How does a small protein hold on to a surface where greasy and aromatic side chains lie among lysines and arginines? It has to shield the nonpolar groups from water while leaving the charged ones solvated or suitably paired. That is the problem posed by this site on a TfoX N-terminal domain-containing protein from Bdellovibrio, and the binder facing it is a helical miniprotein of 88 residues. All structures and binding outcomes here are computed, not measured.

Target sequence: MKQFENRWIFEFFEEKSDAIIKSMFGGLALYYQGQLKMLLSENAGDYSYRGKEYDFEVWNGVLIATDRIHHESLLKQFPFLVNHPVLPKWLYLPFTFEGWEERIEMITRLVRSADPRVGVWPQEKSRKKTKKKSVKKLVKKKVAKKSVSKSKKPAKRH

Starting binder: HLTEEEEDAIKAEEVAEEIIEYIKKNGKNPQYLQSLMTELHFLGATSEQVERVRKALLEYSDDEKIIEEYEALKENHQYERFLAGEDN

Co-folded model of the target and the binder:
């Protein structure tokens, strides 16, 4: 199992019966009171991702699970956070930001207090099955449109 | 105008296809695969997308590290469904 240099950020939660600290794709996820709260990602050197360049490492910091409705409030209180560049519904604190250690402890205190602005339920995407079914048709339509634009048309026989 | 859920689903499909393309091109960087699978999972991977990634791994890869990334994707997908009560 990968060792995490910054696992200390989850120290309060290690012995809590309502907390689960679980490996996820080379990262370390904190679930607290049934919600996903934070993801610790220690992938240094990831300034490029899926053909784009970023001003900070995309997967080397702490991702904070939240919803866009809370961004204004959270960013006002914690202006050192940024939107995650790839998962923009979530907030993010790269390890390269000045004072990140003290700043992440402010966030973990917020999580300890069960602040409703932090955390997502595992079911949120599955609770939208009706919209998901409609979106699946939209995704197929967009993909099929790309395929049709590449197809050769035999209509020149007129 | 697309909703955020609709945009996430379109992006999830693009990421799933990128994982498959990377495997087909004999891509072997485990950190990159972990990042792609992280994005796919938190965008809201469907069981169909997870199955397509699984099939590509089994067809195009015999690399133990890449097989481990599939097992992590499957485990995390099953774990999220277990927490949601969908597979109980």
């Amino acid at each position: 199992m990968k060792q995490f240099e910054n696992r200390w950020i989850f120290e309060f939660f290690e012995e809590k019966s309502d907390a689960i600290i679980k490996s996820m794709f080379g990262g370390l996820a904190l679930y607290y009171q049934g919600q996903l709260k934070m993801l610790l990602s220690e992938n240094a050197g990831d300034y490029s991702y899926r053909g784009k360049e970023y001003d900070f490492e995309v997967w080397n910091g702490v991702l904070i699970a939240t919803d866009r409705i809370h961004h204004e409030s959270l960013l006002k209180q914690f202006p050192f956070l940024v939107n995650h560049p790839v998962l923009p519904k979530w907030l993010y604190l790269p390890f390269t930001f000045e004072g990140w250690e003290e700043r992440i402890e402010m966030i973990t205190r917020l999580v300890r207090s069960a602040d409703p602005r932090v955390g997502v339920w595992p079911q949120e995407k599955s609770r939208k099955k009706t919209k998901k079914k409609s979106v699946k048709k939209l995704v197929k339509k967009k993909v099929a449109k790309k395929s049709v634009s590449k197809s050769k048309k035999p209509a020149k026989r007129h | 105008h697309l909703t955020e859920e609709e945009e996430d689903a379109i992006k999830a499909e693009e990421v799933a296809e990128e994982i498959i393309e990377y495997i087909k091109k004999n891509g072997k960087n485990p950190q990159y695969l972990q990042s792609l699978m992280t994005e796919l999972h938190f965008l809201g991977a469907t069981s169909e997308q997870v199955e397509r990634v699984r099939k590509a791994l089994l067809e195009y890869s015999d690399d133990e590290k890449i097989i481990e990334e599939y097992e992590a994707l499957k485990e995390n997908h099953q774990y999220e469904r277990f927490l949601a009560g969908e597979d109980n």

The variants form a ranked series, in which each trial makes one swap in the working design, the best binder so far, and is compared with it.

What does Y79M, in the binder's fourth helix, do?

Prediction: Predicted affinity holds about level. Binder Tyr79 lies against target Ile20, Lys22 and Tyr31, and methionine still reaches the latter two, suggesting that the ring is dispensable. The starting binder remains the working design.

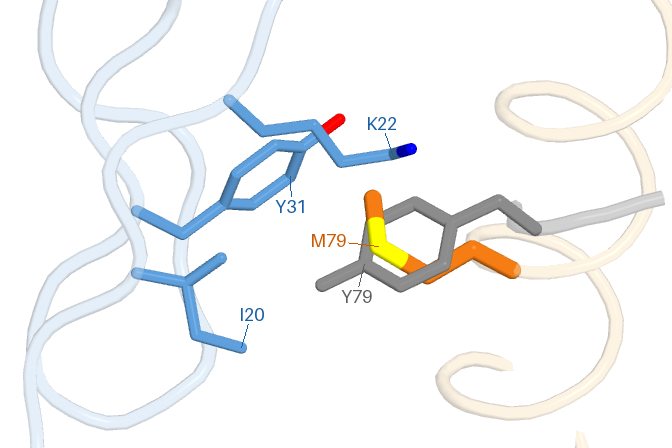
Y79M is shown with target Ile20, Lys22 and Tyr31, with the old side chain gray, the new one orange and target residues blue. The close-ups each come from a single predicted structure, whose polar contacts are dashed; some don't hold up in repeat predictions, and the text doesn't count them.

How does I10Y, an aromatic swap in the first helix, fare?

Prediction: There is little change in predicted affinity. Binder Ile10 touches target Leu138, Val139 and Lys142, whereas tyrosine finds no lasting partner, so those contacts seem to contribute little. Isoleucine stays.

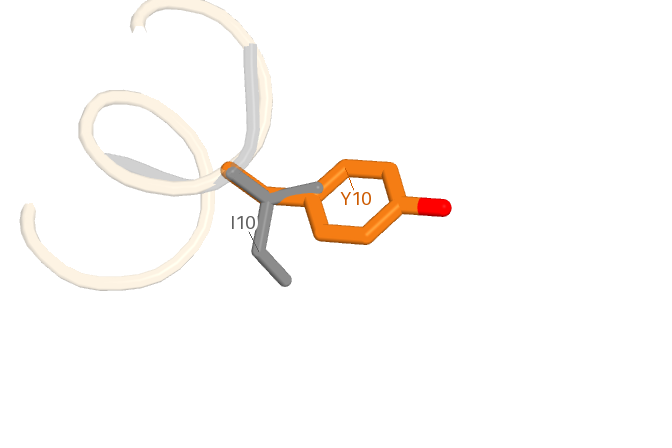
I10Y is shown with the old binder overlaid on the new pose and no target residue near enough to draw.

What happens when G44A adds a methyl group to a binder loop?

Prediction: Predicted affinity falls, and glycine is kept. Binder Gly44 has no stable contact with the target, and alanine only grazes target Gln123. Elsewhere, binder Glu4 gains a salt bridge to target Lys89 and loses its packing against Arg68. These contacts do not clearly explain the drop, though the loop may need glycine's backbone freedom.

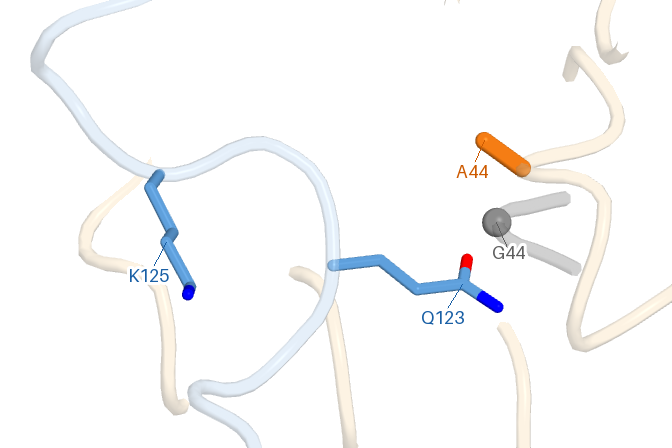
G44A appears beside target Gln123 and Lys125.

Does it matter if E4D shortens an acid in the first helix?

Prediction: Modelled affinity is much the same. Aspartate preserves the salt bridge to target Arg68 and the contact with Lys89, giving up only the packing against Arg68. Either acid appears to serve, and glutamate remains.

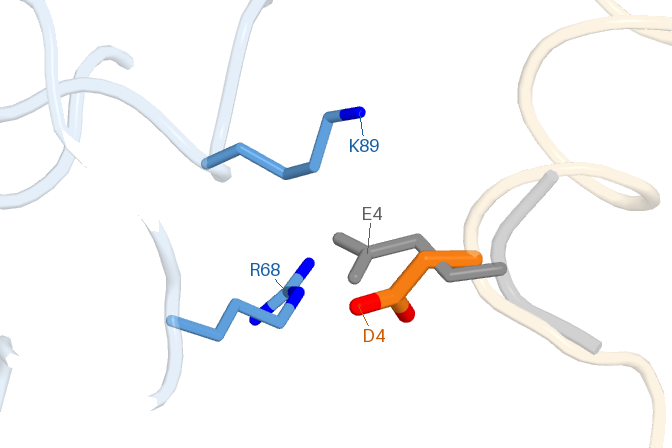
E4D is drawn with target Arg68 and Lys89.

What follows when Y79D puts an acid in the fourth helix?

Prediction: Predicted affinity hardly moves. Aspartate trades the ring's contacts with target Ile20, Lys22 and Tyr31 for a salt bridge to Lys22. The binder shifts, gaining a contact with target Pro122 and losing some with Val135, Leu138 and Val139. Gains and losses may cancel, and the swap is set aside.

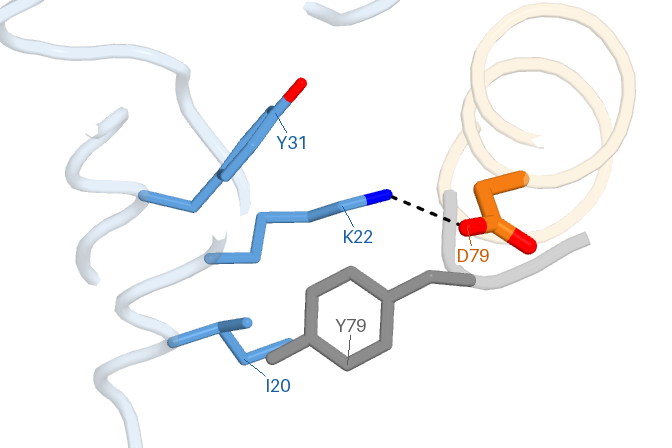
Y79D is shown near target Ile20, Lys22 and Tyr31.

How does the design respond to Q34R, a positive charge in the second helix?

Prediction: Predicted affinity rises, and Q34R enters the working design. Like glutamine, arginine rests against target Phe25, but it also hydrogen bonds to target Asn43. Its long chain plausibly covers the ring while its tip reaches a polar partner. Other contacts rearrange too, with binder Thr38 now meeting target Leu87, so the new bond may be only part of the reason.

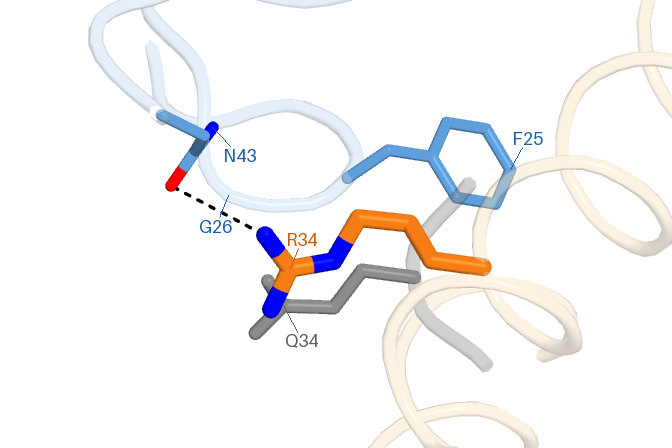
Q34R appears with target Phe25, Gly26 and Asn43.

What does N88E do at the binder's C-terminus?

Prediction: It leaves predicted affinity about where it was. Neither asparagine nor glutamate engages the target consistently, so the added charge has no evident partner. The swap is not kept.

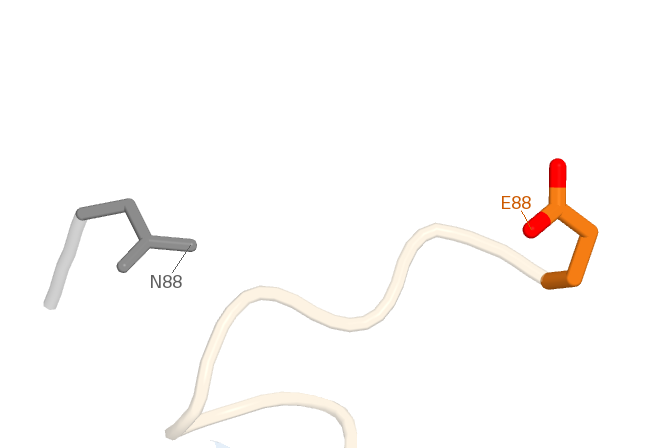
N88E is shown with the old binder superposed on the new pose and no target residue within drawing range.

What comes of reversing a charge in the first helix with E14R?

Prediction: Computed affinity is essentially unchanged. In the working design, binder Glu14 pairs with target Lys146. Arginine has no steady partner and the binder repositions, which suggests that this salt bridge is worth little, as is common where water competes for the charges. Glutamate stays.

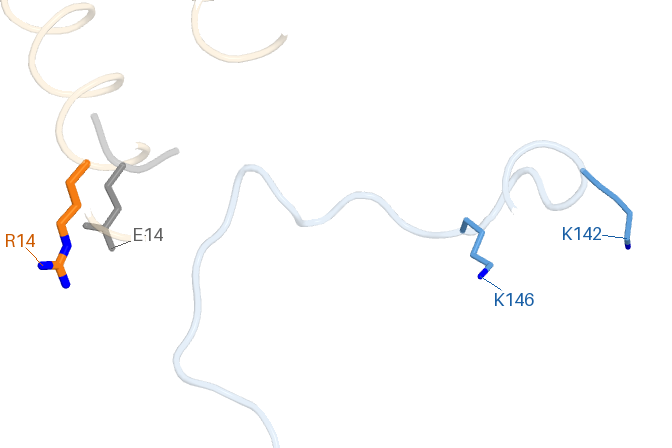
E14R is drawn beside target Lys142 and Lys146.

How does E80L, which makes a fourth-helix position nonpolar, turn out?

Prediction: The swap lowers predicted affinity and is dropped. Binder Glu80 touches target Pro122 and hydrogen bonds to Tyr31 and the backbone of Gln123. Leucine lies against Tyr31 and Pro122 but can form neither bond, and its packing apparently fails to repay the loss.

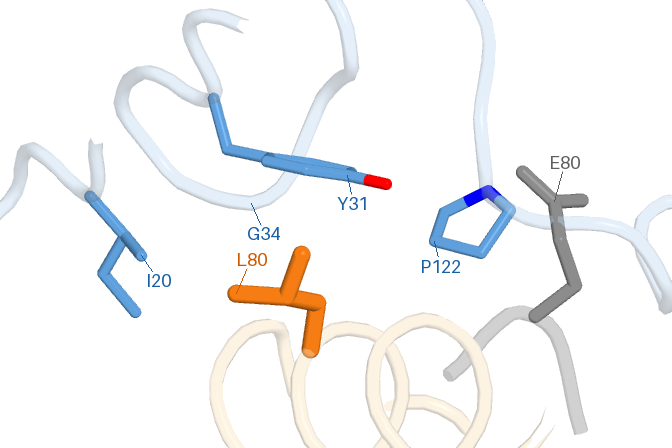
E80L is shown with target Ile20, Tyr31, Gly34 and Pro122, the old binder overlaid on the new pose.

Does R81K, one base for another in the fourth helix, make a difference?

Prediction: Predicted affinity stays roughly the same. Lysine remains against target Glu124 but lacks arginine's salt bridge to it, so this ion pair also looks optional. Arginine is retained.

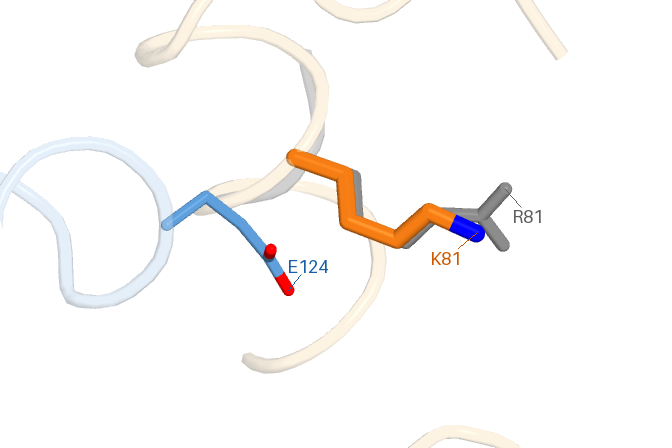
R81K appears next to target Glu124.

What does I10Y do now that the binder carries Arg34?

Prediction: Again, predicted affinity barely changes. Isoleucine's contacts with target Leu138 and Lys142 vanish, tyrosine makes no stable replacement, and the pose moves. This part of the interface seems tolerant, and the working design stands.

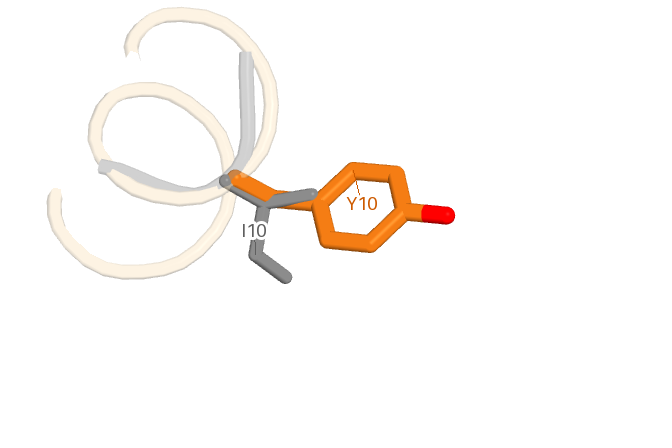
I10Y is shown with the old binder placed on the new pose and no target residue close enough to include.

What is the effect of E14D, a shorter acid in the first helix?

Prediction: No clear change in modelled affinity results. Aspartate keeps the salt bridge to target Lys146. Since keeping and breaking that pair give similar outcomes, the position appears undemanding. Binder Glu14 remains.

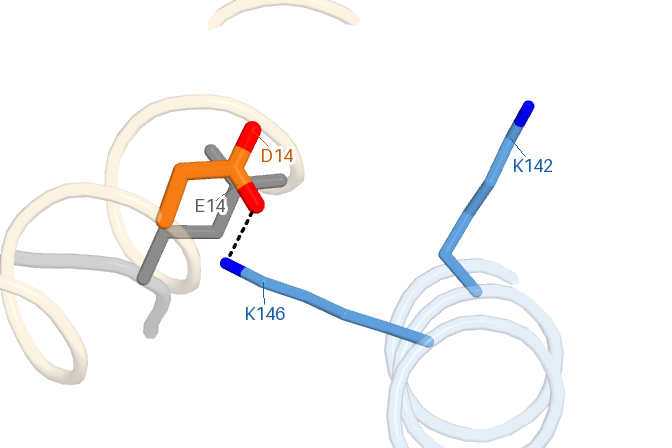
E14D is drawn with target Lys142 and Lys146.

How does L36D, an acid in the second helix, fare?

Prediction: Predicted affinity falls sharply, so leucine stays. Binder Leu36 leans on target Tyr49, while aspartate hydrogen bonds to Tyr49 and forms a salt bridge with target Arg50. However, binder Glu39 loses its own bridge to Arg50, and binder Arg34 and Ala72 lose their packing against target Phe25. The likely lesson is that the new acid merely displaces an existing ion pair, while sacrificing nonpolar contact and paying to shed water.

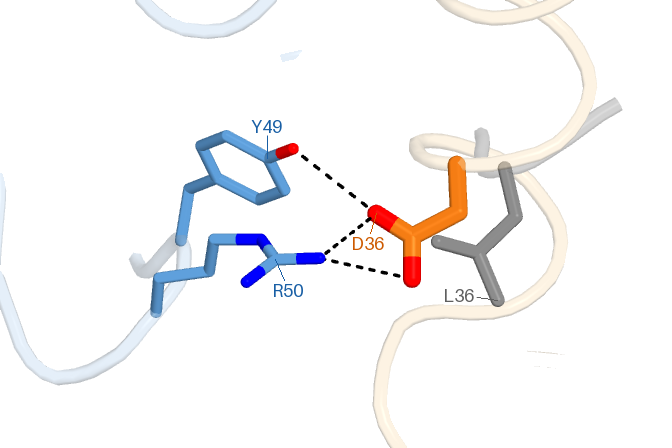
L36D appears with target Tyr49 and Arg50.

What happens when N76A trims a side chain in the fourth helix?

Prediction: A rise in predicted affinity makes Q34R+N76A the working design. Binder Asn76 touches target Met24 and Phe25, and alanine touches only Phe25. Meanwhile, binder Phe42 gains contact with Phe25, and binder Glu75 pairs with target Lys22. A small nonpolar residue may let its neighbors settle around the ring, and alanine also suits a helix better than asparagine does.

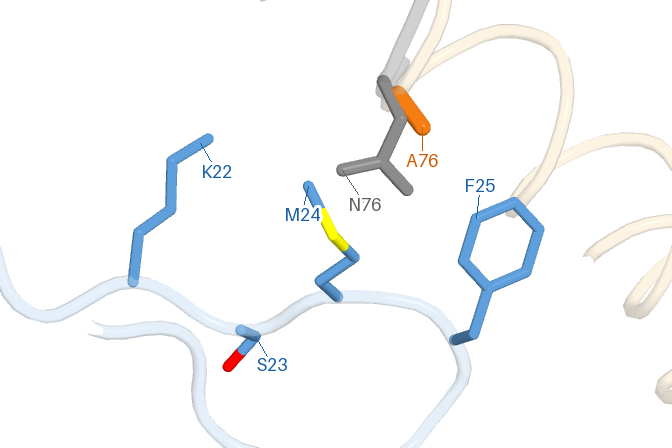
N76A is shown alongside target Lys22, Ser23, Met24 and Phe25.

What does E13N do by removing a charge from the first helix?

Prediction: Predicted affinity remains about level. Binder Glu13 rests against target Val139, and asparagine has no persistent contact. Once more, a contact with this target helix seems expendable. The swap is not carried forward.

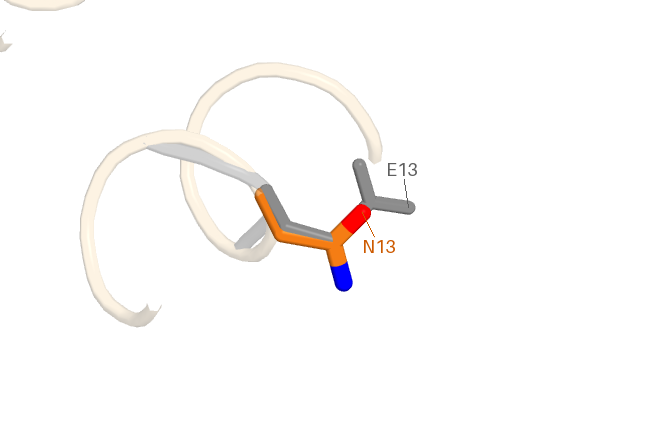
E13N is shown with the old binder overlaid on the new pose and no target residue near enough to appear.

How does the design take E80W, a large aromatic in the fourth helix?

Prediction: Predicted affinity rises, and the working design becomes Q34R+N76A+E80W. Just before this swap, binder Glu80 touches only target Pro122. Tryptophan spreads across target Met24, Leu36, Pro122 and Gln123 and hydrogen bonds to Tyr31. The indole probably suits this patch because it combines a broad nonpolar face with a hydrogen bond donor.

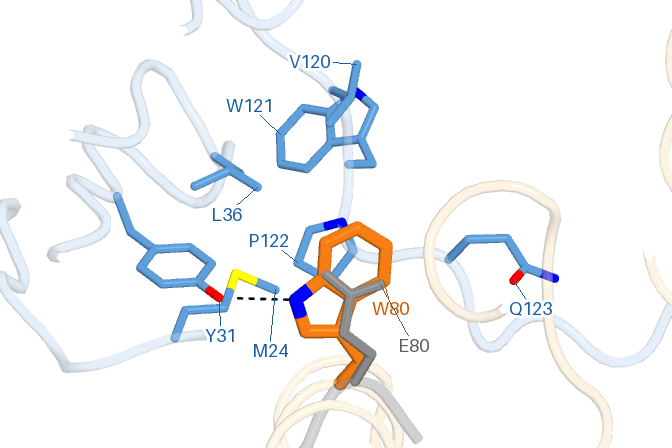
E80W is drawn among target Met24, Tyr31, Leu36, Pro122 and Gln123.

What follows when W80L puts an aliphatic side chain at that position?

Prediction: There is a large fall in predicted affinity, and tryptophan stays. Leucine meets target Tyr31 and Pro122 but loses the hydrogen bond and the reach to Met24, Leu36 and Gln123. The binder also shifts, and its Arg34 and Ala72 stop packing against target Phe25. Leucine ranks below both glutamate and tryptophan here, implying that nonpolar character alone is not enough.

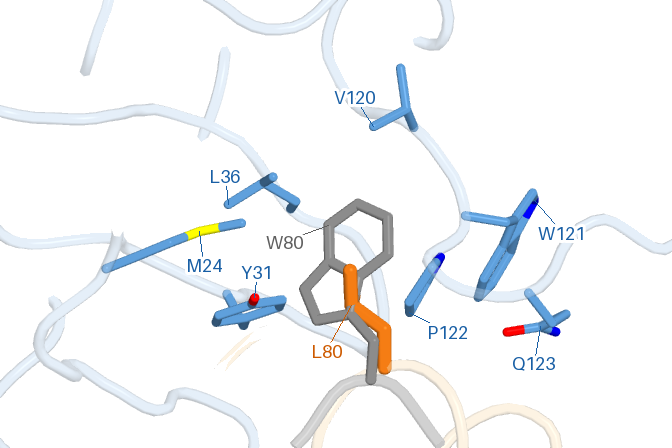
W80L is drawn among target Met24, Tyr31, Leu36, Pro122 and Gln123.

The best design overall is Q34R+N76A+E80W, with a confidently modelled interface and a predicted affinity far above that of the start.

Final binder: HLTEEEEDAIKAEEVAEEIIEYIKKNGKNPQYLRSLMTELHFLGATSEQVERVRKALLEYSDDEKIIEEYEALKEAHQYWRFLAGEDN

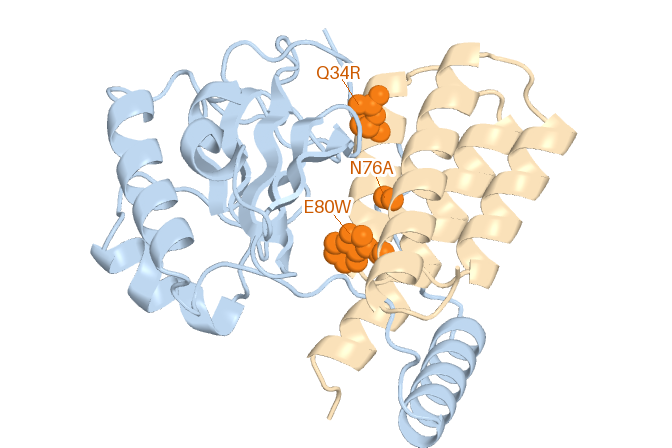
The final complex has the target in pale blue and the binder in pale orange, with side chains that differ from the start as orange spheres.

The predictions favor a binder whose second and fourth helices cover the target's nonpolar groups. Binder Thr38, His41, Phe42, Ala72 and Leu73 gather around target Phe25, with Phe42 also reaching target Met24, Leu36, Leu87 and Trp90, although no swap tests these positions. Around that core, the preferred binder residues are a long, hydrogen-bonding arginine at 34, a small alanine at 76, and a broad tryptophan at 80 that bonds to target Tyr31. A nonpolar leucine is favored at 36, against target Tyr49, with binder Glu39 left to pair with target Arg50.

Binder positions 4, 10, 13, 14, 79, 81 and 88 tolerate the swaps tried, with little predicted gain or loss. The predictions argue against aspartate at 36, leucine at 80 and alanine in place of the loop glycine at 44. They also favor judging any new salt bridge by the packing and pairing it displaces.